The binder covers a patch of helix, strand and connecting loop on a DUF5659 domain-containing protein from Katanobacteria. It is an antibody Fv, with its heavy chain mainly over the strand and its light chain mainly against the helices.

Target: MRDTNKKYETQNLNLAGALHTKGCTLIDFTKNPDSKITFIFDHYVDCKEYEKQWLLNTLEVKAFEYSQSLKLMKGVLYGDR

Starting design: VH: EVQLVESGGGLVQPGGSLRLSCAASEFTVSDYIMSWVRQAPGKGLEWVSVIFKSGATLYADSVKGRFTISRDSSKNTLYLQMNSLRAEDTAVYYCARGTYSRSFDYWGQGTLVTVSS VL: DIQMTQPPSPLFASVGDRVTITCRASQSINKNLAWYQQKPGKAPKLLIYKASTLQSGVPSRFSGSGSETEFTLTISSLQPDDFATYYCQQGYSLKLTFGQGTKVEIK

Predicted structure:
């Protein structure tokens, strides 16, 4: 809870899946006027470090766990249909 | 002290409807992740629905399309509208306050819903 | 959905025993696990969150450990007040799930 006043946000589904796989907790989401979803994560400092690794193409995740995290994030996009 | 008080449970026939209320004190419901969790008699706990701070909602597959979670900030109250009730919906329904670890730190006493002919 | 499995109930124990309750997840949930205690006719009470963090006001004889798929709740010296049912719960996915519970009964 030391980062409770700063939350990490992204509209990038693939990054959101990776953050979730690395253990960042998805604590909220919002639907923007353009129908894109903003994913809101706790663990801001960790999320920023993983974002850096993502942009440098050095972020590693276990393939099966990533596929499951993407399925969960996609479920948010489609309203649990 | 933080309190959650559920009400609105009772006996209802299959296909019927019921609205549960959860009155909160000592905190504002819209500032927290709020959930309904149920427990069938003699059975374990089952998460039912959540409303996030943004107002976004999610439902367990077993209730999706039949139940609607909502809140009223002016009354500081969480609601669960239950439609098309089935016998398997018979349970004690708890209102629970969520944390950012997605655990539940405060629970109400529960309200019993019985769905029976 | 992520399935949470607890060993069969009941677990028989005596006052003073070290009691260990396990919980297994169907996939890695990192450390996003909570433990609850529930007594008959009462609401559940949060004991442990994030696998090992003790909730405020919970006696220090309770502890949690584990990560990924295997987790344990330990009661270092069982007290009369500790006879209850214990549930694990994953907080990793948005749709939360509980284990089926482990009832600790007097031997």
């Amino acid at each position: 809870m030391r980062d409770t006043n700063k939350k990490y946000e992204t509209q990038n589904l693939n990054l959101a899946g990776a953050l979730h796989t690395k253990g960042c907790t998805l604590i909220d989401f919002t639907k923007n006027p353009d129908s894109k979803i903003t994913f809101i994560f706790d663990h801001y400092v960790d999320c920023k470090e993983y974002e850096k690794q993502w942009l440098l193409n050095t972020l590693e995740v276990k393939a099966f766990e990533y596929s499951q995290s993407l399925k969960l994030m996609k479920g948010v996009l489609y309203g649990d249909r | 002290e933080v309190q959650l008080v559920e009400s609105g449970g009772g006996l209802v026939q299959p296909g019927g409807s019921l609205r549960l209320s959860c009155a909160a004190s000592e905190f504002t419901v819209s500032d927290y992740i709020m959930s309904w969790v149920r427990q069938a008699p003699g059975k374990g706990l089952e998460w039912v629905s959540v409303i996030f701070k943004s107002g976004a909602t999610l439902y367990a597959d077993s209730v999706k399309g039949r139940f609607t979670i909502s809140r009223d900030s002016s009354k500081n109250t969480l609601y669960l509208q239950m439609n098309s009730l089935r016998a398997e919906d018979t349970a004690v329904y708890y209102c629970a306050r969520g944390t950012y670890s997605r655990s539940f730190d405060y629970w109400g006493q529960g309200t019993l819903v019985t769905v029976s002919s | 959905d992520i399935q949470m499995t607890q060993p069969p109930s009941p677990l028989f124990a005596s006052v003073g025993d070290r009691v260990t309750i396990t919980c297994r997840a169907s996939q890695s949930i990192n450390k996003n696990l909570a433990w609850y205690q529930q007594k008959p006719g009462k609401a559940p009470k949060l004991l442990i969150y994030k696998a090992s963090t003790l909730q405020s006001g919970v006696p220090s004889r309770f502890s949690g450990s584990g990560s990924e798929t295997e987790f344990t709740l330990t009661i270092s010296s069982l007290q009369p007040d500790d006879f209850a049912t214990y549930y694990c719960q994953q907080g990793y996915s948005l749709k939360l799930t509980f284990g089926q519970g482990t009832k600790v009964e007097i031997k």

Numbering is sequential along each chain, rather than by an antibody scheme. H: and L: mark the binder's heavy and light chains, and unprefixed residues are the target's. Every structure, gain, loss and tie here is computed, not measured.

## Mutant 1: L:50

Relative to the running best, still the starting design, K to S at position L:50 greatly weakens the predicted association. This CDR-L2 lysine hydrogen-bonds to H43. Serine is probably too short to substitute, though the mutant has no reliable pose to check.

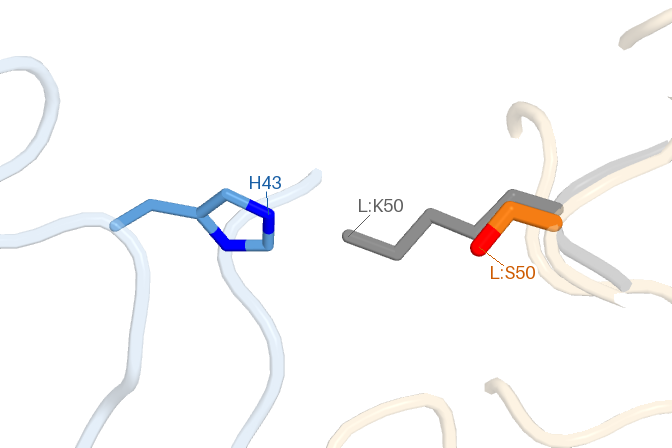
K to S at L:50 beside H43, with the old side chain gray, the new one orange and target residues blue. Here and below, any dashes link polar atoms that lie close in one sampled model; some don't hold up in repeat predictions, and the text doesn't count them.

## Mutant 2: H:100

The binder carrying Y to W at position H:100 shows a loss of predicted affinity. In CDR-H3, tyrosine rests against M1, K7 and I27, whereas tryptophan lies against D42 and H43. New light-chain contacts with E65 and T25 apparently do not compensate.

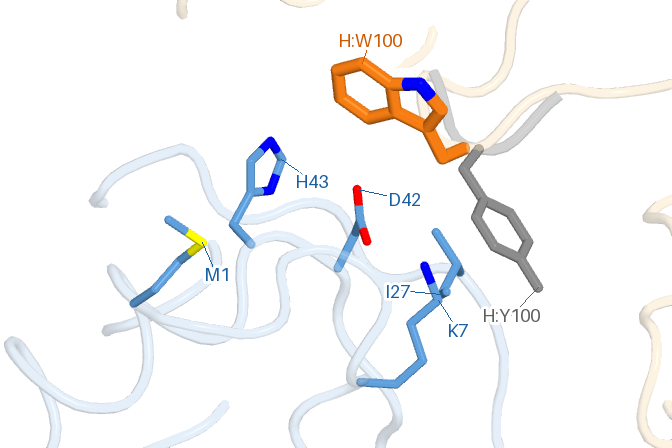
Y to W at H:100, with M1, K7, I27, D42 and H43.

## Mutant 3: H:52

After F to K at position H:52, modelled binding deteriorates sharply. The CDR-H2 phenylalanine covers I27, D28 and F29 on the strand. Lysine leaves the docking uncertain, perhaps because charge suits this largely hydrophobic spot poorly, even with D28 nearby.

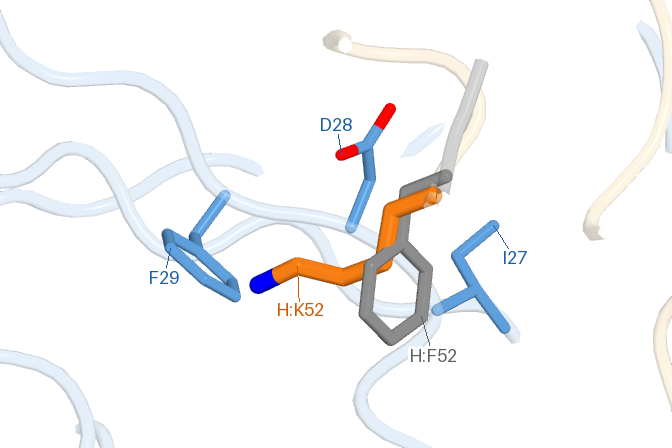
F to K at H:52, overlaid on the earlier pose, with I27, D28 and F29.

## Mutant 4: L:92

The mutant with Y to E at position L:92 is predicted to bind far more weakly than the running best. This CDR-L3 tyrosine packs against H20 and hydrogen-bonds to H20 and S69. Glutamate swaps the ring for a charge, and no dependable pose emerges.

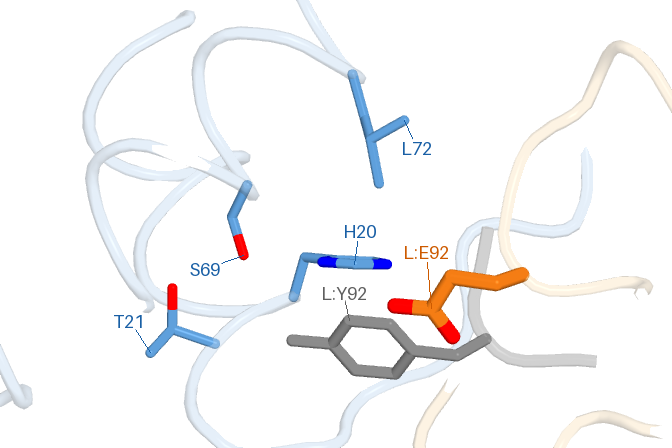
Y to E at L:92, with H20, T21, S69 and L72.

## Mutant 5: L:92

Under Y to S at position L:92, the interface is expected to weaken. Serine keeps the backbone hydrogen bond to H20 but loses the side-chain bonds and packing, so the backbone alone seems insufficient. H:Y100 also leaves M1.

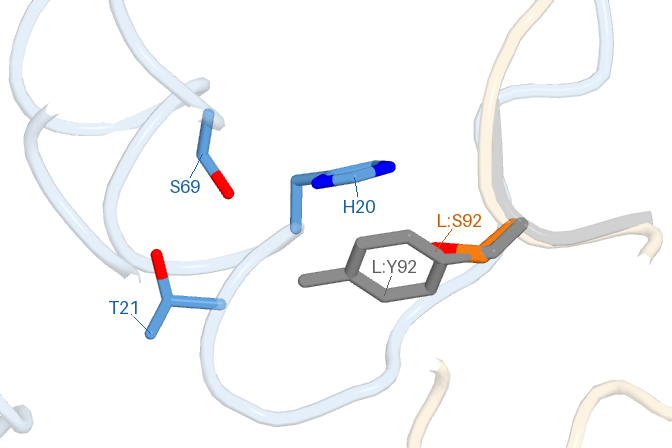
Y to S at L:92, with H20, T21 and S69.

## Mutant 6: L:93

S to A at position L:93 strengthens the predicted association and becomes part of the running best. Both residues touch L72 from CDR-L3. With that contact unchanged, a plausible explanation is that a methyl suits the leucine better than a hydroxyl does.

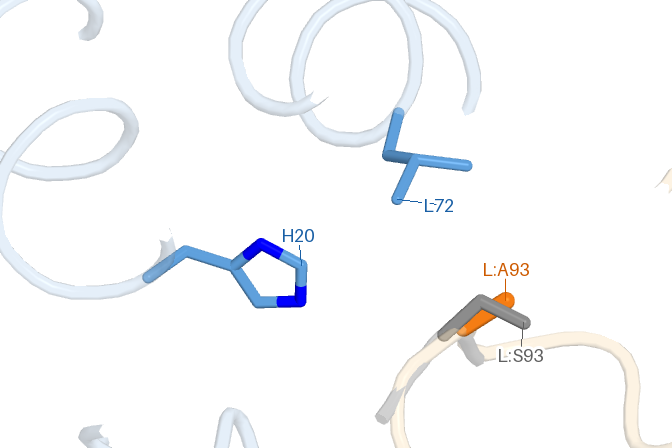
S to A at L:93, with H20 and L72.

## Mutant 7: L:93

Compared with the new running best, A to V at position L:93 brings a large loss of computed affinity. No trustworthy pose remains. Alanine already reaches L72, so branched valine may simply not fit.

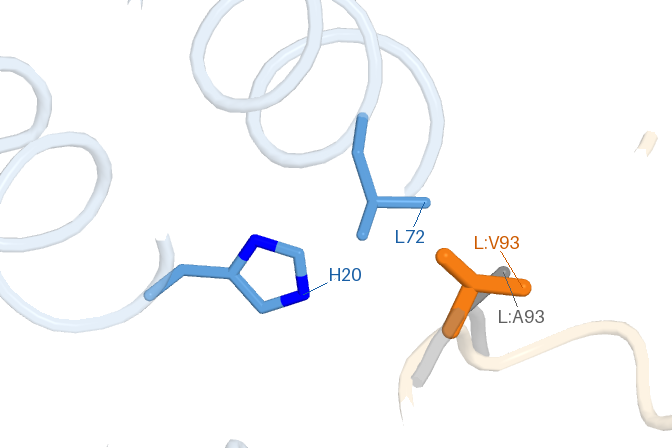
A to V at L:93, with H20 and L72.

## Mutant 8: H:31 and L:30

After D to F at position H:31 and N to D at position L:30, predicted binding deteriorates badly. H:D31, in CDR-H1, has no persistent target contact. L:N30, in CDR-L1, hydrogen-bonds to the T21 backbone, and aspartate lacks its donor group. With two edits and no reliable pose, neither can be singled out.

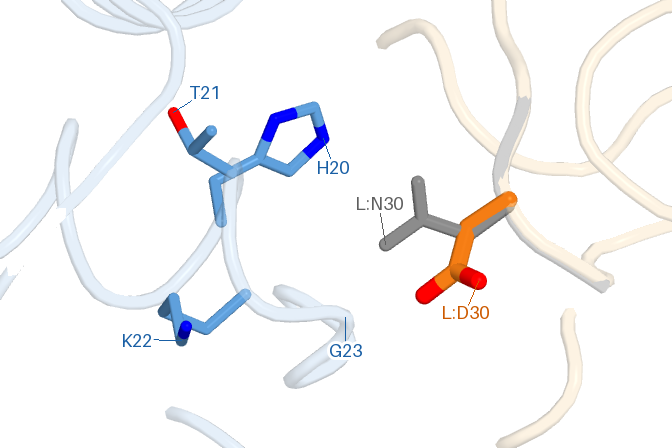
N to D at L:30, overlaid on the earlier pose, with H20, T21, K22 and G23.

## Mutant 9: L:92

The mutant with Y to F at position L:92 is expected to show much weaker binding. Phenylalanine retains the packing and its own backbone bond with H20, but loses the other hydrogen bonds to H20 and S69 and the L72 contact. A ring without a polar group appears inadequate.

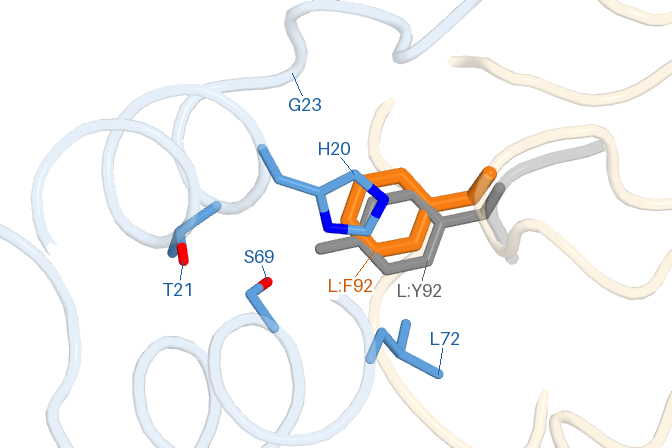
Y to F at L:92, with H20, T21, G23, S69 and L72.

## Mutant 10: H:52 and L:92

Under F to L at position H:52 and Y to H at position L:92, the modelled interface strengthens, and both edits carry forward. Leucine still covers D28 and F29 but not I27. Histidine packs against and hydrogen-bonds to H20, while giving up S69 and L72.

Nearby, H:K53 gains a backbone bond to D28, H:R102 meets T25 and L:L94 meets I27, while H:L58 leaves F29 and L:L94 leaves V76. The credit cannot be split between the edits.

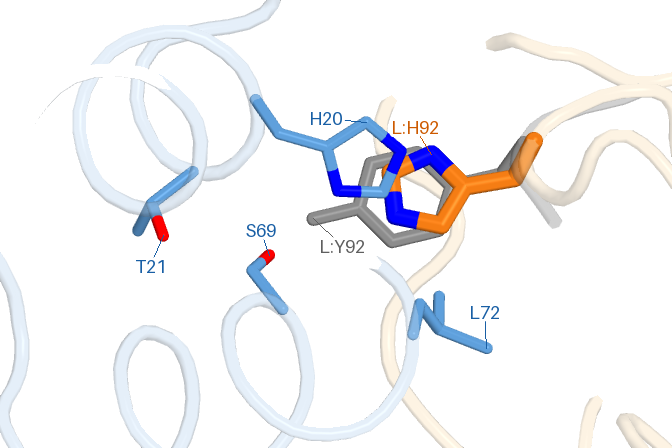
Y to H at L:92, with H20, T21, S69 and L72.

## Mutant 11: H:100

Y to D at position H:100 strengthens the predicted association further and joins the running best. Packing against K7 becomes a salt bridge, the I27 contact survives, and H:R102 also reaches I27. The charge pair probably outweighs repulsion from nearby D42.

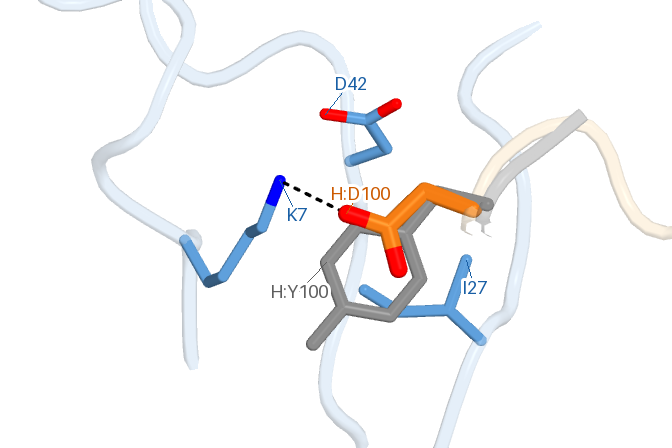
Y to D at H:100, with K7, I27 and D42.

## Mutant 12: L:32

The binder carrying N to Y at position L:32 shows a steep loss of predicted affinity. The CDR-L1 asparagine hydrogen-bonds to T25; tyrosine packs against T25 and H43 and bonds to H43 instead. Despite gains elsewhere, the binder loses contacts with E65 and Q68, and H:D100 leaves I27, suggesting that the ring shifts the fit.

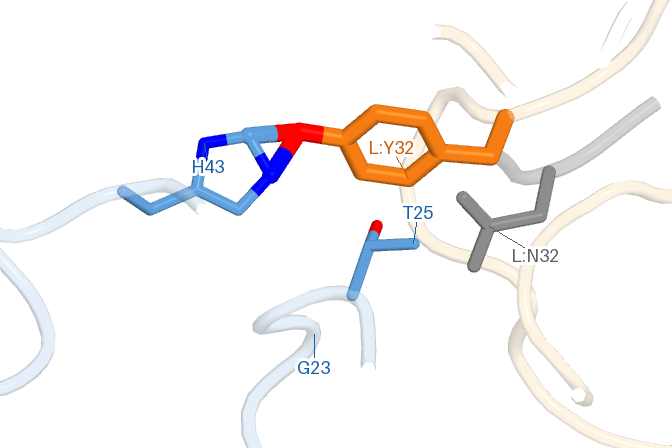
N to Y at L:32, with G23, T25 and H43.

## Mutant 13: L:30 and L:94

After N to D at position L:30 and L to F at position L:94, computed binding deteriorates greatly. Aspartate loses the T21 bond and only grazes G23. In CDR-L3, phenylalanine adds D28 and V76 to leucine's contacts with L26, I27 and F29, but L:N32 and H:R102 both lose their hold on T25. Either edit could be responsible.

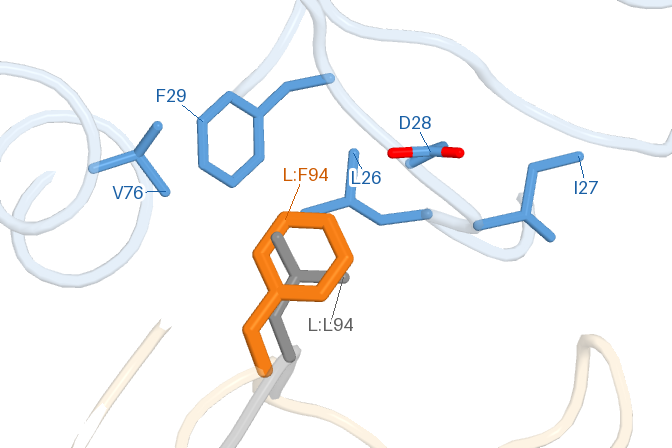
L to F at L:94, with L26, I27, D28, F29 and V76.

## Mutant 14: L:27

The mutant with Q to G at position L:27 is predicted to bind more weakly than the running best. Glycine removes CDR-L1's packing against Q68 and may loosen the loop. L:A93 also leaves L72 and the H:K53 bond to D28 disappears, although L:L94 picks up L72 and V76.

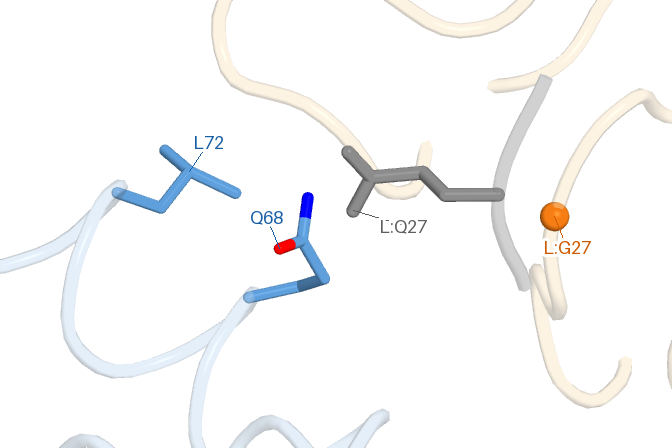
Q to G at L:27, with Q68 and L72.

## Mutant 15: L:30

Under N to T at position L:30, the predicted interface is neither stronger nor weaker, and the running best stays. Threonine still touches G23 but lacks the bond to T21, which therefore looks dispensable.

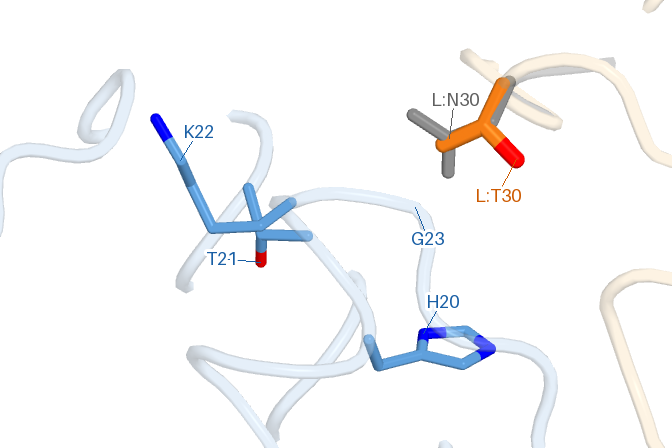
N to T at L:30, with H20, T21, K22 and G23.

## Mutant 16: L:30

N to W at position L:30 greatly weakens the modelled association. Tryptophan lies against K22 and G23 without bonding to T21. Since threonine manages without that bond, bulk is the likelier problem.

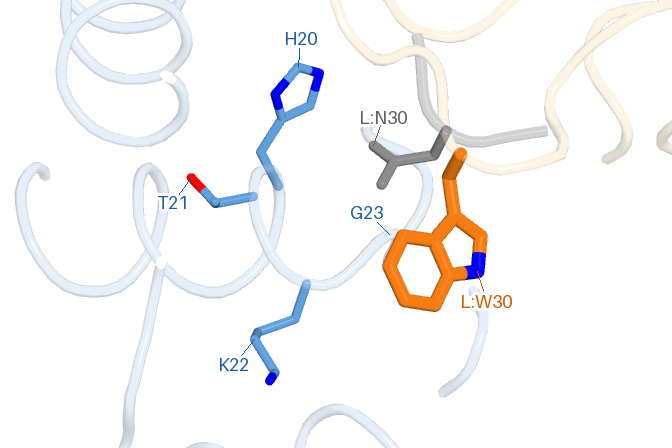
N to W at L:30, with H20, T21, K22 and G23.

## What the target wants

The overall best is mutant 11, carrying H:L52, H:D100, L:H92 and L:A93. It is predicted to bind far better than the start, with a confidently modelled interface.

Final design: VH: EVQLVESGGGLVQPGGSLRLSCAASEFTVSDYIMSWVRQAPGKGLEWVSVILKSGATLYADSVKGRFTISRDSSKNTLYLQMNSLRAEDTAVYYCARGTDSRSFDYWGQGTLVTVSS VL: DIQMTQPPSPLFASVGDRVTITCRASQSINKNLAWYQQKPGKAPKLLIYKASTLQSGVPSRFSGSGSETEFTLTISSLQPDDFATYYCQQGHALKLTFGQGTKVEIK

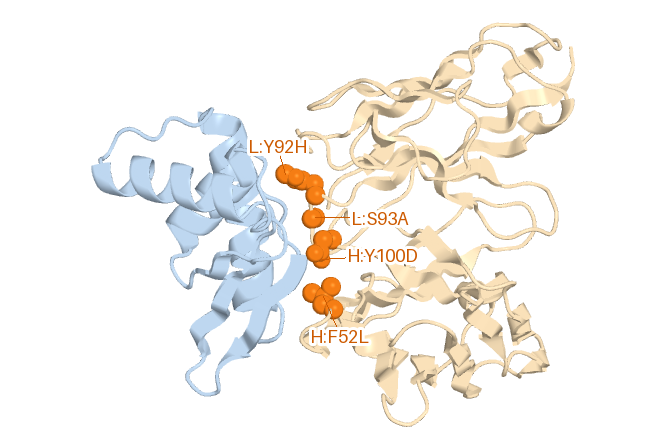
The final complex, with the target pale blue, the binder pale orange and side chains that differ from the start as orange spheres.

Along the strand, the predictions favor a hydrophobic residue at H:52 over D28 and F29, beside the hydrogen bonds from H:K53 and H:S54, with L:L94 covering L26, I27 and F29. Next to K7, they favor aspartate at H:100 over either aromatic tried.

On the helices, they favor a ring that can hydrogen-bond to H20 at L:92, alanine at L:93 against L72, and glutamine at L:27 against Q68. Around G23 and T25, they favor compact, neutral polar residues at L:30 and L:32, with lysine kept at L:50.

They disfavor lysine at H:52, valine at L:93, glutamate, serine or phenylalanine at L:92, shortening L:27 or L:50, and large aromatics at L:30 or L:32, even when these touch more of the target. Aspartate at L:30 is suspect, but is never tested alone.